The target is a bacterial protein annotated as a putative pre-16S rRNA nuclease.

Target sequence: MKLLGIDYGSKRVGIAFSDENGEFAIPKTVLNFSKNLLKEVIDLAKEKDIKEIVMGESKNYNGEANTILKESLKFKTELEKEGYIVHLEPEFMTSANAERFQGKNDMIDASAAALILQSFLDKRNVKR

Starting design, a 63-residue minibinder: MSDEEFARFLAELFRRAMRVMEEERDEFRENPQFGRAFMEAFLQKLARIIREELEARRRRARQ

Predicted starting complex, target first:
């Protein structure tokens, strides 16, 4: 089953998909914040027949974490209203690792989304 | 898990990762950072799998 991973960042939203077997996370793109963000994510999910979404839970920011966390939880609720199962995955230092190895670039949020999704997939798949 | 079973599991896992890299070849070509992120996630996955198997073997050995 294919899943969608989201890094709800402070500036942009990173997107990753799993492979057909839900084994590997693959970074895909970065979306800008806009009034159409929810629709863009839903369109991507429909295109890939995805029903489960994984979002990062927090980013260890003082002050900013409260705002970003609040906005991300609202976004999670909006996705759930559209019929998606949304999982929260604790941030596992994924953004710091991605920035360190890849440098600072516009696609770092997609790489972070893949690491968040991979962490979730690995936990689910260990039980198999 | 026996040594042979674990080796086959890792080989199959590696084969599946290679299939993803082939399927995503054009995308990773246009966006090399995606290929690097995929490989990083895969290596972390391997490290986690190996660590967990070693821990499971230690638990069985203590019993």
């Amino acid at each position: 089953m294919k899943l969608l991973g989201i890094d709800y960042g402070s500036k942009r939203v990173g997107i990753a998909f799993s492979d057909e077997n839900g084994e590997f996370a693959i970074p895909k793109t970065v979306l800008n914040f806009s009034k159409n963000l929810l629709k863009e994510v839903i369109d991507l999910a429909k295109e890939k027949d995805i029903k489960e979404i994984v979002m990062g839970e927090s980013k260890n920011y003082n002050g900013e974490a409260n705002t970003i966390l609040k906005e991300s939880l609202k976004f999670k609720t909006e996705l759930e209203k559209e019929g998606y199962i949304v999982h929260l995955e604790p941030e596992f230092m994924t953004s710091a690792n991605a920035e360190r190895f890849q440098g600072k670039n516009d696609m770092i949020d997609a790489s972070a989304a893949a690491l968040i999704l991979q962490s979730f997939l690995d936990k689910r798949n260990v039980k198999r | 898990m026996s040594d042979e079973e674990f080796a086959r599991f890792l080989a199959e896992l590696f084969r599946r990762a290679m299939r993803v890299m082939e399927e995503e070849r054009d995308e990773f070509r246009e966006n090399p950072q995606f290929g690097r992120a995929f490989m990083e996630a895969f290596l972390q996955k391997l490290a986690r799998i190996i660590r967990e198997e070693l821990e499971a073997r230690r638990r069985r050995a203590r019993q």

The site spans a target loop and strand, from E23 to K28, and a neighbouring, mostly helical surface that includes F101, M107, L115, Q118 and D122. The binder lays two helices across it. Nothing here is measured in a lab: the structures are computed, and each effect is judged from the predicted interface.

Each round makes replacements in the working design, meaning the best binder so far.

Q: Round 1 changes K to A at position 45, in helix 2, where the lysine rests against target F24 and forms a salt bridge with target D122. What is the predicted effect on binding?

A: A reduction. The variant has no reliable modelled pose and is dropped. Alanine offers neither the charge nor the long side chain, and both probably help here.

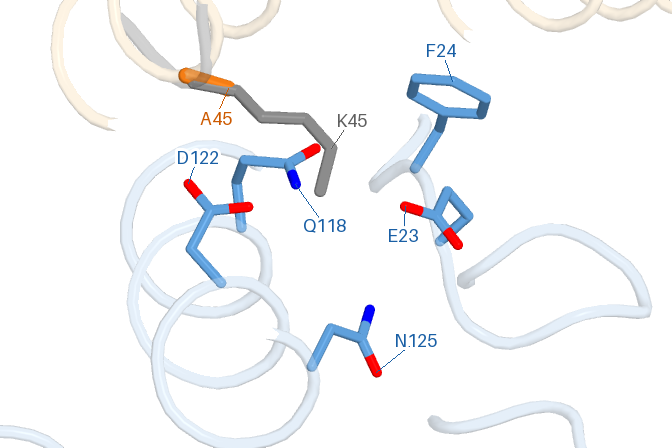
K to A at position 45, overlaid on the earlier pose near target F24 and D122, with the old side chain gray, the new one orange and target residues blue. These views use one predicted model apiece and draw its polar contacts as dashes; the text follows the consensus of the predictions, so the two can differ.

Q: Round 2 changes A to I at position 17, in helix 1, and E to Q at position 40, in helix 2. The alanine touches target F24, and the glutamate lies against target F101 and L115. Is this binder predicted to be stickier?

A: No, less sticky, so it is set aside. No dependable pose emerges. Isoleucine may crowd target F24, or the lost charge may matter, but the effects cannot be separated.

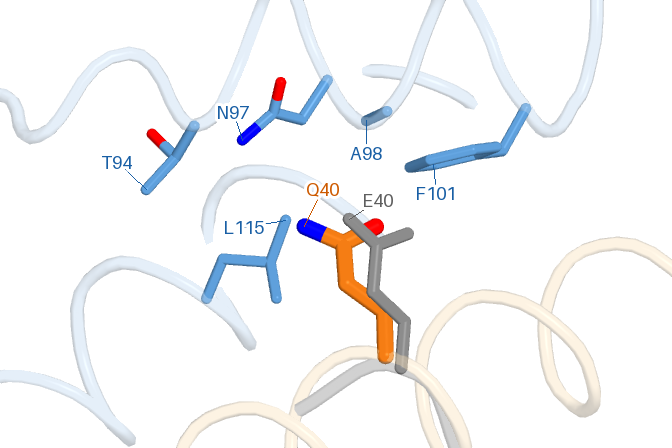
E to Q at position 40, overlaid on the earlier pose near target F101 and L115.

Q: Round 3 changes A to R at position 37, where helix 2 meets target S111. Is the variant expected to bind more tightly or more loosely than the working design?

A: More loosely, and alanine stays. The binder cannot be placed with confidence, plausibly because arginine is too large for this close approach.

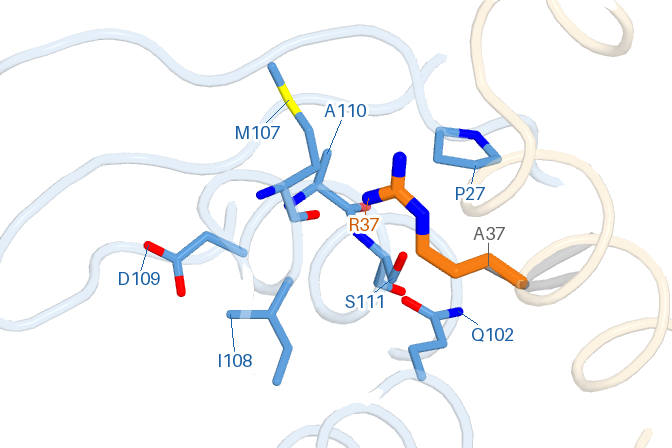
A to R at position 37, overlaid on the earlier pose near target M107, A110 and S111.

Q: Round 4 pairs A to I at position 17, beside target F24, with R to Y at position 48, whose arginine reaches from helix 2 to form a salt bridge with target D122. Should we expect worse binding?

A: Yes, worse, and neither replacement is kept. The pose is uncertain. Tyrosine cannot supply the salt bridge, though the isoleucine, shared with round 2, is also suspect.

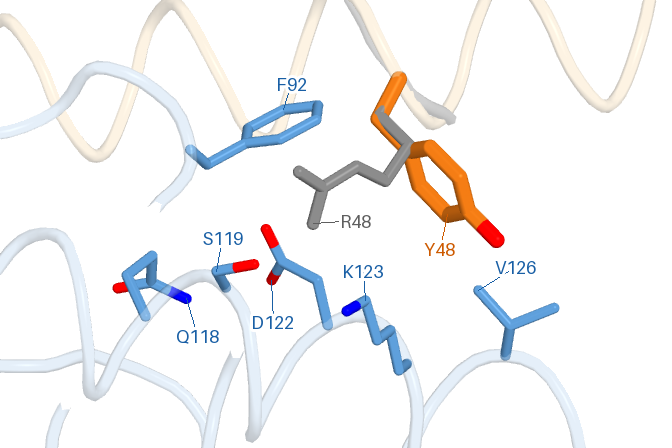
R to Y at position 48, overlaid on the earlier pose near target S119 and D122.

Q: Round 5 changes F to L at position 34 and K to G at position 45, both in helix 2. The phenylalanine covers target P27, K28, M107 and A110, while the lysine engages target F24 and D122. Could this boost predicted affinity?

A: No, it likely reduces it. The pair yields no trustworthy pose and is discarded. Losing the lysine is already costly in round 1, and glycine can loosen a helix, so this says little about leucine.

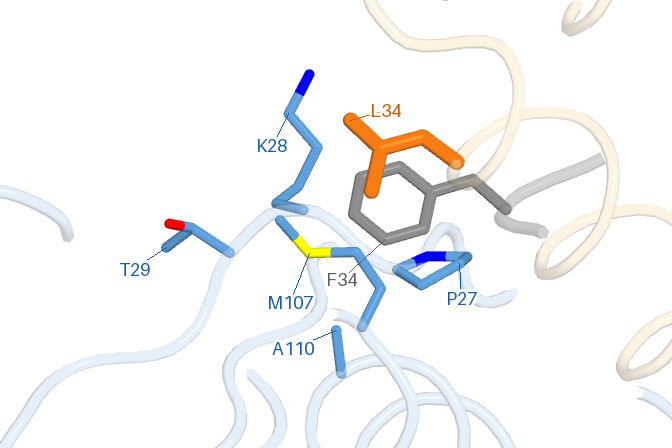
F to L at position 34, with target P27, K28, M107 and A110.

Q: Round 6 changes F to S at position 38 and A to G at position 41, both in helix 2. The ring contacts target F24 and I26, and the alanine meets target Q118. What happens to predicted binding?

A: No meaningful shift, so the working design stands. Serine only grazes target P27 and K28, and glycine makes no lasting contact. The binder adopts a different pose, however, so the old residues may still matter in the original one.

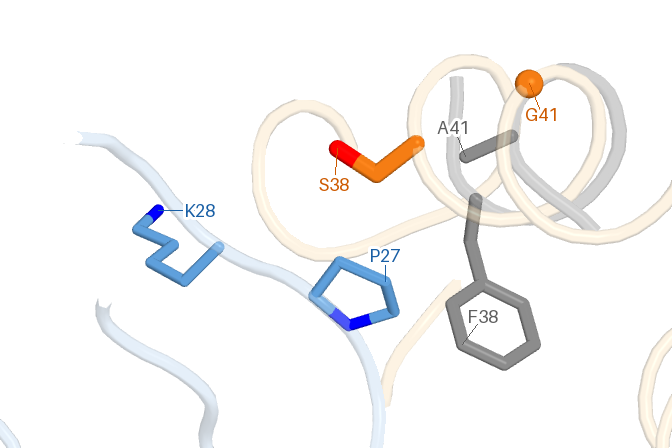
F to S at position 38 and A to G at position 41, with the old binder overlaid on the new pose near target P27 and K28.

Q: Round 7 changes F to Y at position 42, a helix 2 residue lying against target F24. Does this make the modelled binder stickier?

A: Yes, stickier, and tyrosine joins the working design. It keeps an aromatic ring and adds a hydroxyl, yet only brushes target F24 here. The contacts do not explain the gain.

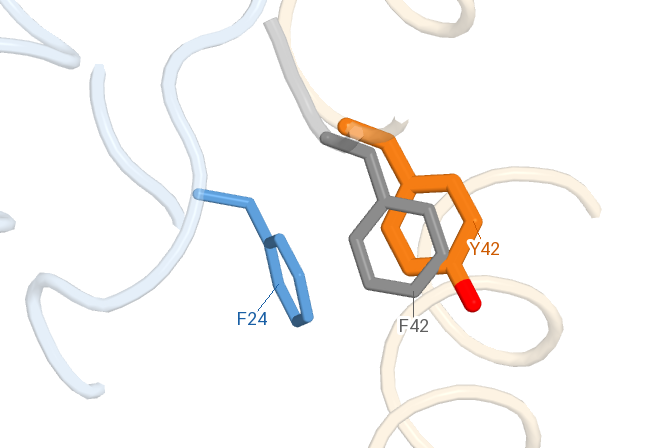
F to Y at position 42, beside target F24.

Q: Round 8 changes E to D at position 27, in helix 1, and F to L at position 34. The glutamate has no stable target partner, while the phenylalanine touches target P27, K28, M107 and A110. Is predicted binding tighter or looser?

A: Much tighter, and both are carried forward. Aspartate forms a salt bridge with target K28, and leucine retains target P27, K28 and M107. Binder F38 also gains target A25 and P27, and binder E40 hydrogen bonds to target Q102. The new charge pair and a smaller hydrophobic side chain may seat the helices better, though neither earns the credit alone.

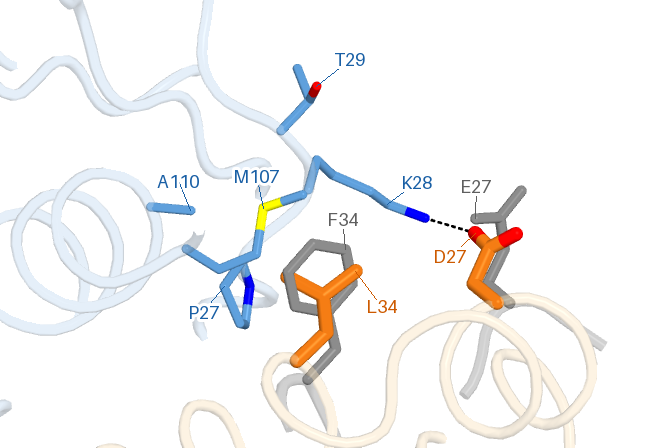
E to D at position 27 and F to L at position 34, with target P27, K28 and M107.

Q: Round 9 changes E to R at position 52, far along helix 2, where glutamate just reaches target V126. Should this variant be expected to bind worse?

A: No, it should bind better, and arginine is kept. It settles against target V126, although binder Q44 loses a hydrogen bond to the backbone of target L115. The longer side chain probably covers this edge of the site more fully.

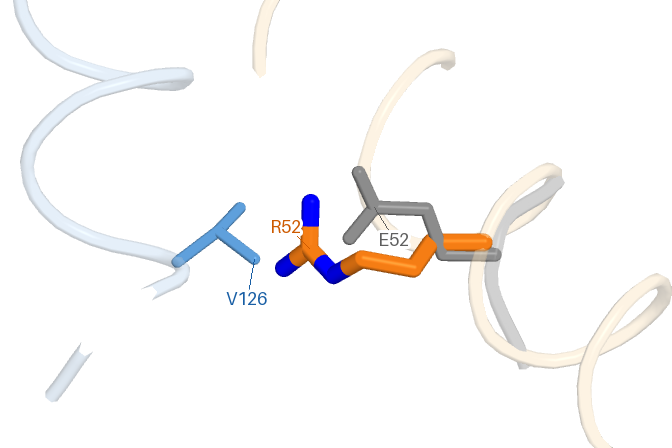
E to R at position 52, beside target V126.

Q: Round 10 changes L to A at position 34, where leucine sits among target P27, K28 and M107. Could that strengthen computed binding?

A: No, it likely weakens it greatly, so leucine remains. Alanine merely skims target P27 and M107, and binder F38 loses target P27. A methyl group appears too small to fill this hydrophobic patch.

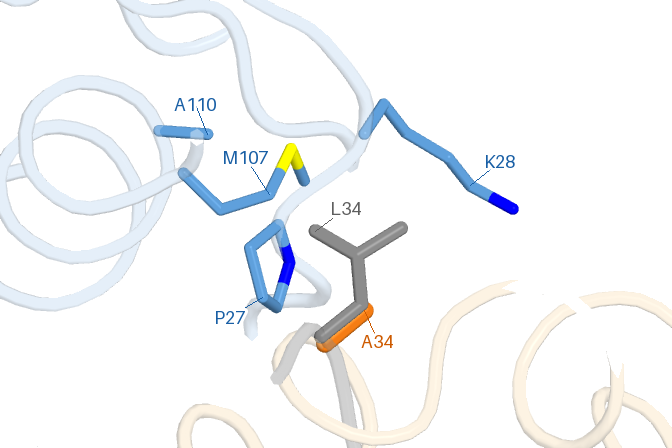
L to A at position 34, with target P27, K28 and M107.

Q: Round 11 changes V to F at position 20, in helix 1, and F to R at position 38. The valine touches target F24 and I26, and the phenylalanine runs along target F24 through P27. What is the predicted binding outcome?

A: A large reduction. There is no credible pose, and both replacements are rejected. Extra bulk at position 20 or a charge against this nonpolar stretch could each be responsible.

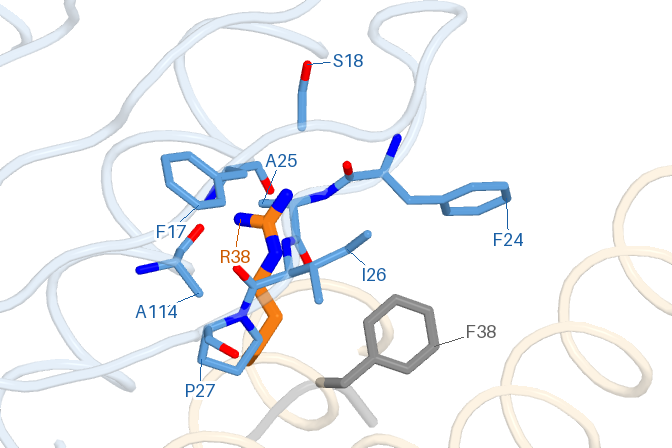
F to R at position 38, overlaid on the earlier pose near target F24, A25, I26 and P27.

Q: Round 12 changes M to A at position 21, in helix 1, and A to G at position 37. The methionine has no persistent target contact, and the alanine touches target P27 and S111. Is the result predicted to be stickier?

A: Yes, stickier, and both enter the working design. Binder A21 stays off the target, while glycine lightly meets target P27, Q102 and S111. Binder V20 gains target D19, and binder F38 loses target F24, A25 and P27. Glycine may let the helix settle differently, consistent with arginine faring poorly there, but position 21 could also contribute.

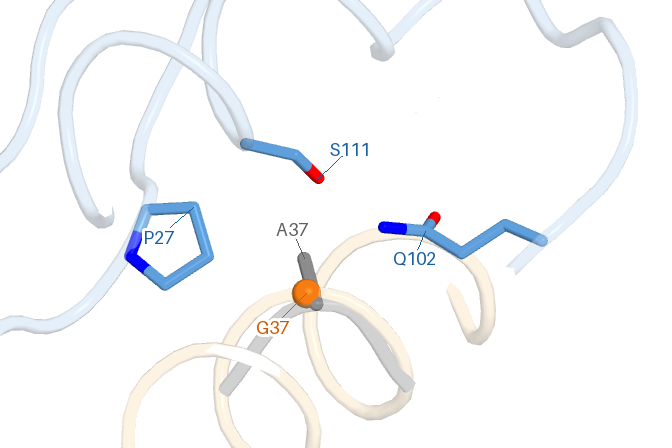
A to G at position 37, with target P27, Q102 and S111.

Q: Round 13 changes V to M at position 20, where valine now contacts target D19, F24 and I26. Is this a tighter or a looser binder in the prediction?

A: Looser, so valine stays. Methionine keeps target D19 and I26 but loses target F24, which binder F38 picks up. A compact, branched side chain seems to fit better than a long, flexible one.

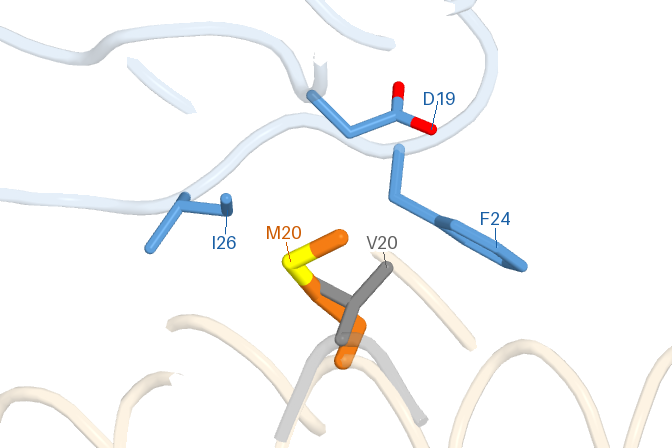
V to M at position 20, with target D19, F24 and I26.

Q: Round 14 changes A to Y at position 17, next to target F24, and L to W at position 34, next to target P27, K28 and M107. Should we expect it to bind worse than the working design?

A: Yes, far worse, and the pair is dropped. Tyrosine still touches target F24, while tryptophan trades target M107 for T29. Binder Q33 loses target N105, and binder E40 loses its hydrogen bond to target Q102. One or both large rings may displace the binder.

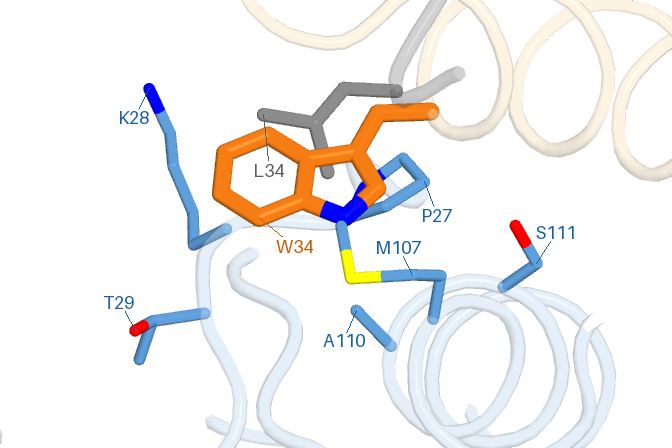
L to W at position 34, with target P27, K28, T29 and M107.

Q: Round 15 changes Y to R at position 42, where tyrosine now rests against target F24. Could this raise predicted affinity?

A: No, it likely lowers it sharply, and tyrosine is retained. The variant finds no convincing pose. Target F24 probably suits an aromatic neighbour here better than a flexible, charged one.

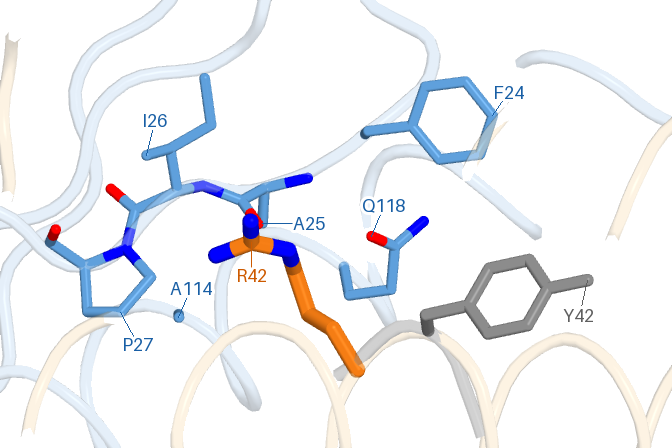
Y to R at position 42, overlaid on the earlier pose near target F24 and I26.

Q: Round 16 changes A to W at position 41, where alanine nestles against target A114 and Q118. How does computed binding respond?

A: With a large reduction, so alanine stays. The binder's placement becomes unreliable, most likely because tryptophan cannot fit between the closely spaced binder and target helices.

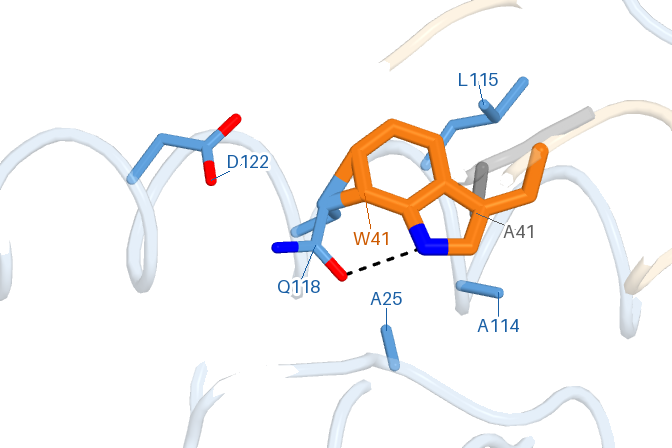
A to W at position 41, overlaid on the earlier pose near target A114 and Q118.

Q: Round 17 changes E to Q at position 24, in helix 1, where glutamate touches target I26 and forms a salt bridge with target K28. Is the modelled binder any stickier?

A: No, about equally sticky, and glutamate remains. Glutamine keeps target I26 without the salt bridge, and binder Q44 loses target L115. Binder D27 also pairs with target K28, which may make this second charge expendable.

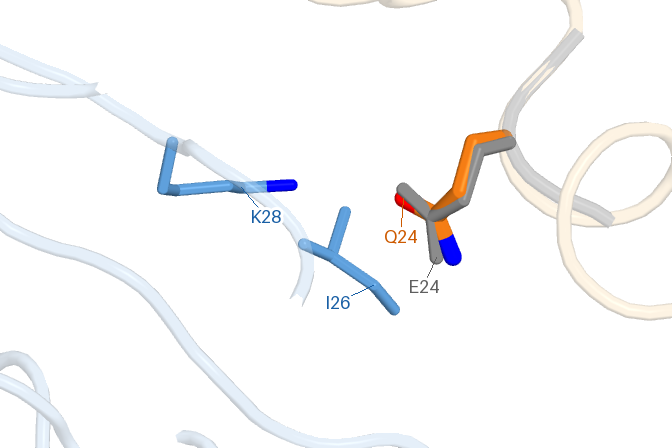
E to Q at position 24, with target I26 and K28.

Q: Round 18 changes R to K at position 36 and F to Y at position 38. These helix 2 residues touch target Q102 and I26, respectively. Is binding expected to be tighter or looser?

A: Neither; predicted affinity roughly matches the working design, which is left unchanged. Lysine keeps target Q102, and tyrosine touches target F24 as well as I26. Preserving the charge and the ring probably preserves their roles.

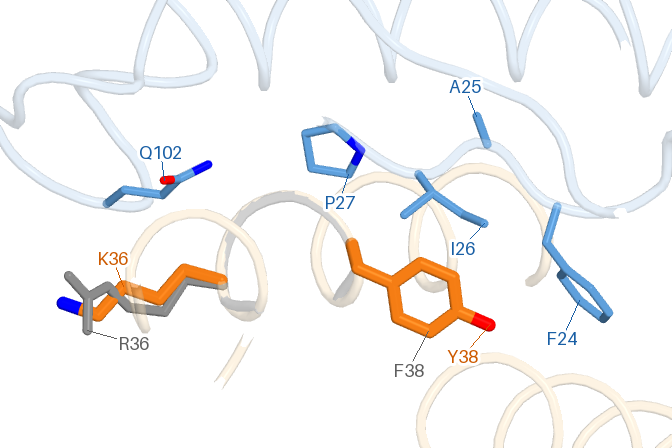
R to K at position 36 and F to Y at position 38, with target F24, I26 and Q102.

Q: Round 19 changes R to Q at position 16, in helix 1, and Q to N at position 33, in helix 2. The arginine touches target F24 and forms a salt bridge with target E23, while the glutamine meets target N105 and M107. Should predicted binding suffer?

A: No, it should stay about the same, and neither is adopted. Binder Q16 keeps only target F24, while binder N33 holds both neighbours and adds a hydrogen bond to target D106. Binder N31 also hydrogen bonds to target D106, and binder K45 gains a salt bridge with target E23. These gains may offset the lost charge pair.

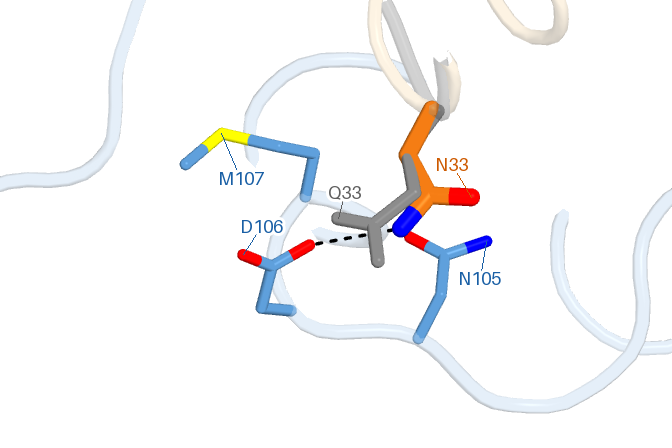
Q to N at position 33, with target N105, D106 and M107.

The best design overall is the one from round 12, predicted to bind far better than the start. It carries M to A at position 21, E to D at 27, F to L at 34, A to G at 37, F to Y at 42 and E to R at 52.

Final sequence: MSDEEFARFLAELFRRAMRVAEEERDDFRENPQLGRGFMEAYLQKLARIIRRELEARRRRARQ

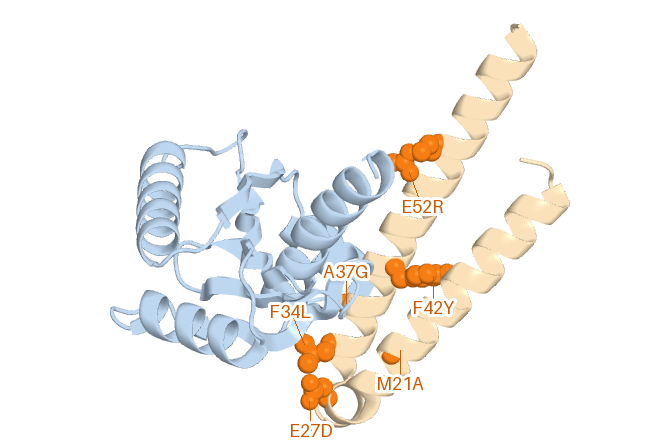
The whole final complex, with the target pale blue, the binder pale orange and side chains that differ from the start as orange spheres.

The predictions favor a fitted hydrophobic surface over target F24, I26, P27 and M107. On the binder, that means compact valine at position 20, medium-sized leucine at 34 and an aromatic ring at 42, preferably tyrosine. Either phenylalanine or tyrosine appears to serve at 38. Small residues are favored at 37 and 41, close to the target helix, and possibly at 17, which is never varied alone.

Around this core, the favored designs place binder K45 and R48 against target D122, an acidic residue such as binder D27 against target K28, and binder R52 over target V126. The salt bridges from binder positions 16 and 24 look more negotiable. The predictions argue against removing the lysine at 45, shrinking 34 to alanine, lengthening 20, putting arginine at 42 or forcing bulk into 37 and 41.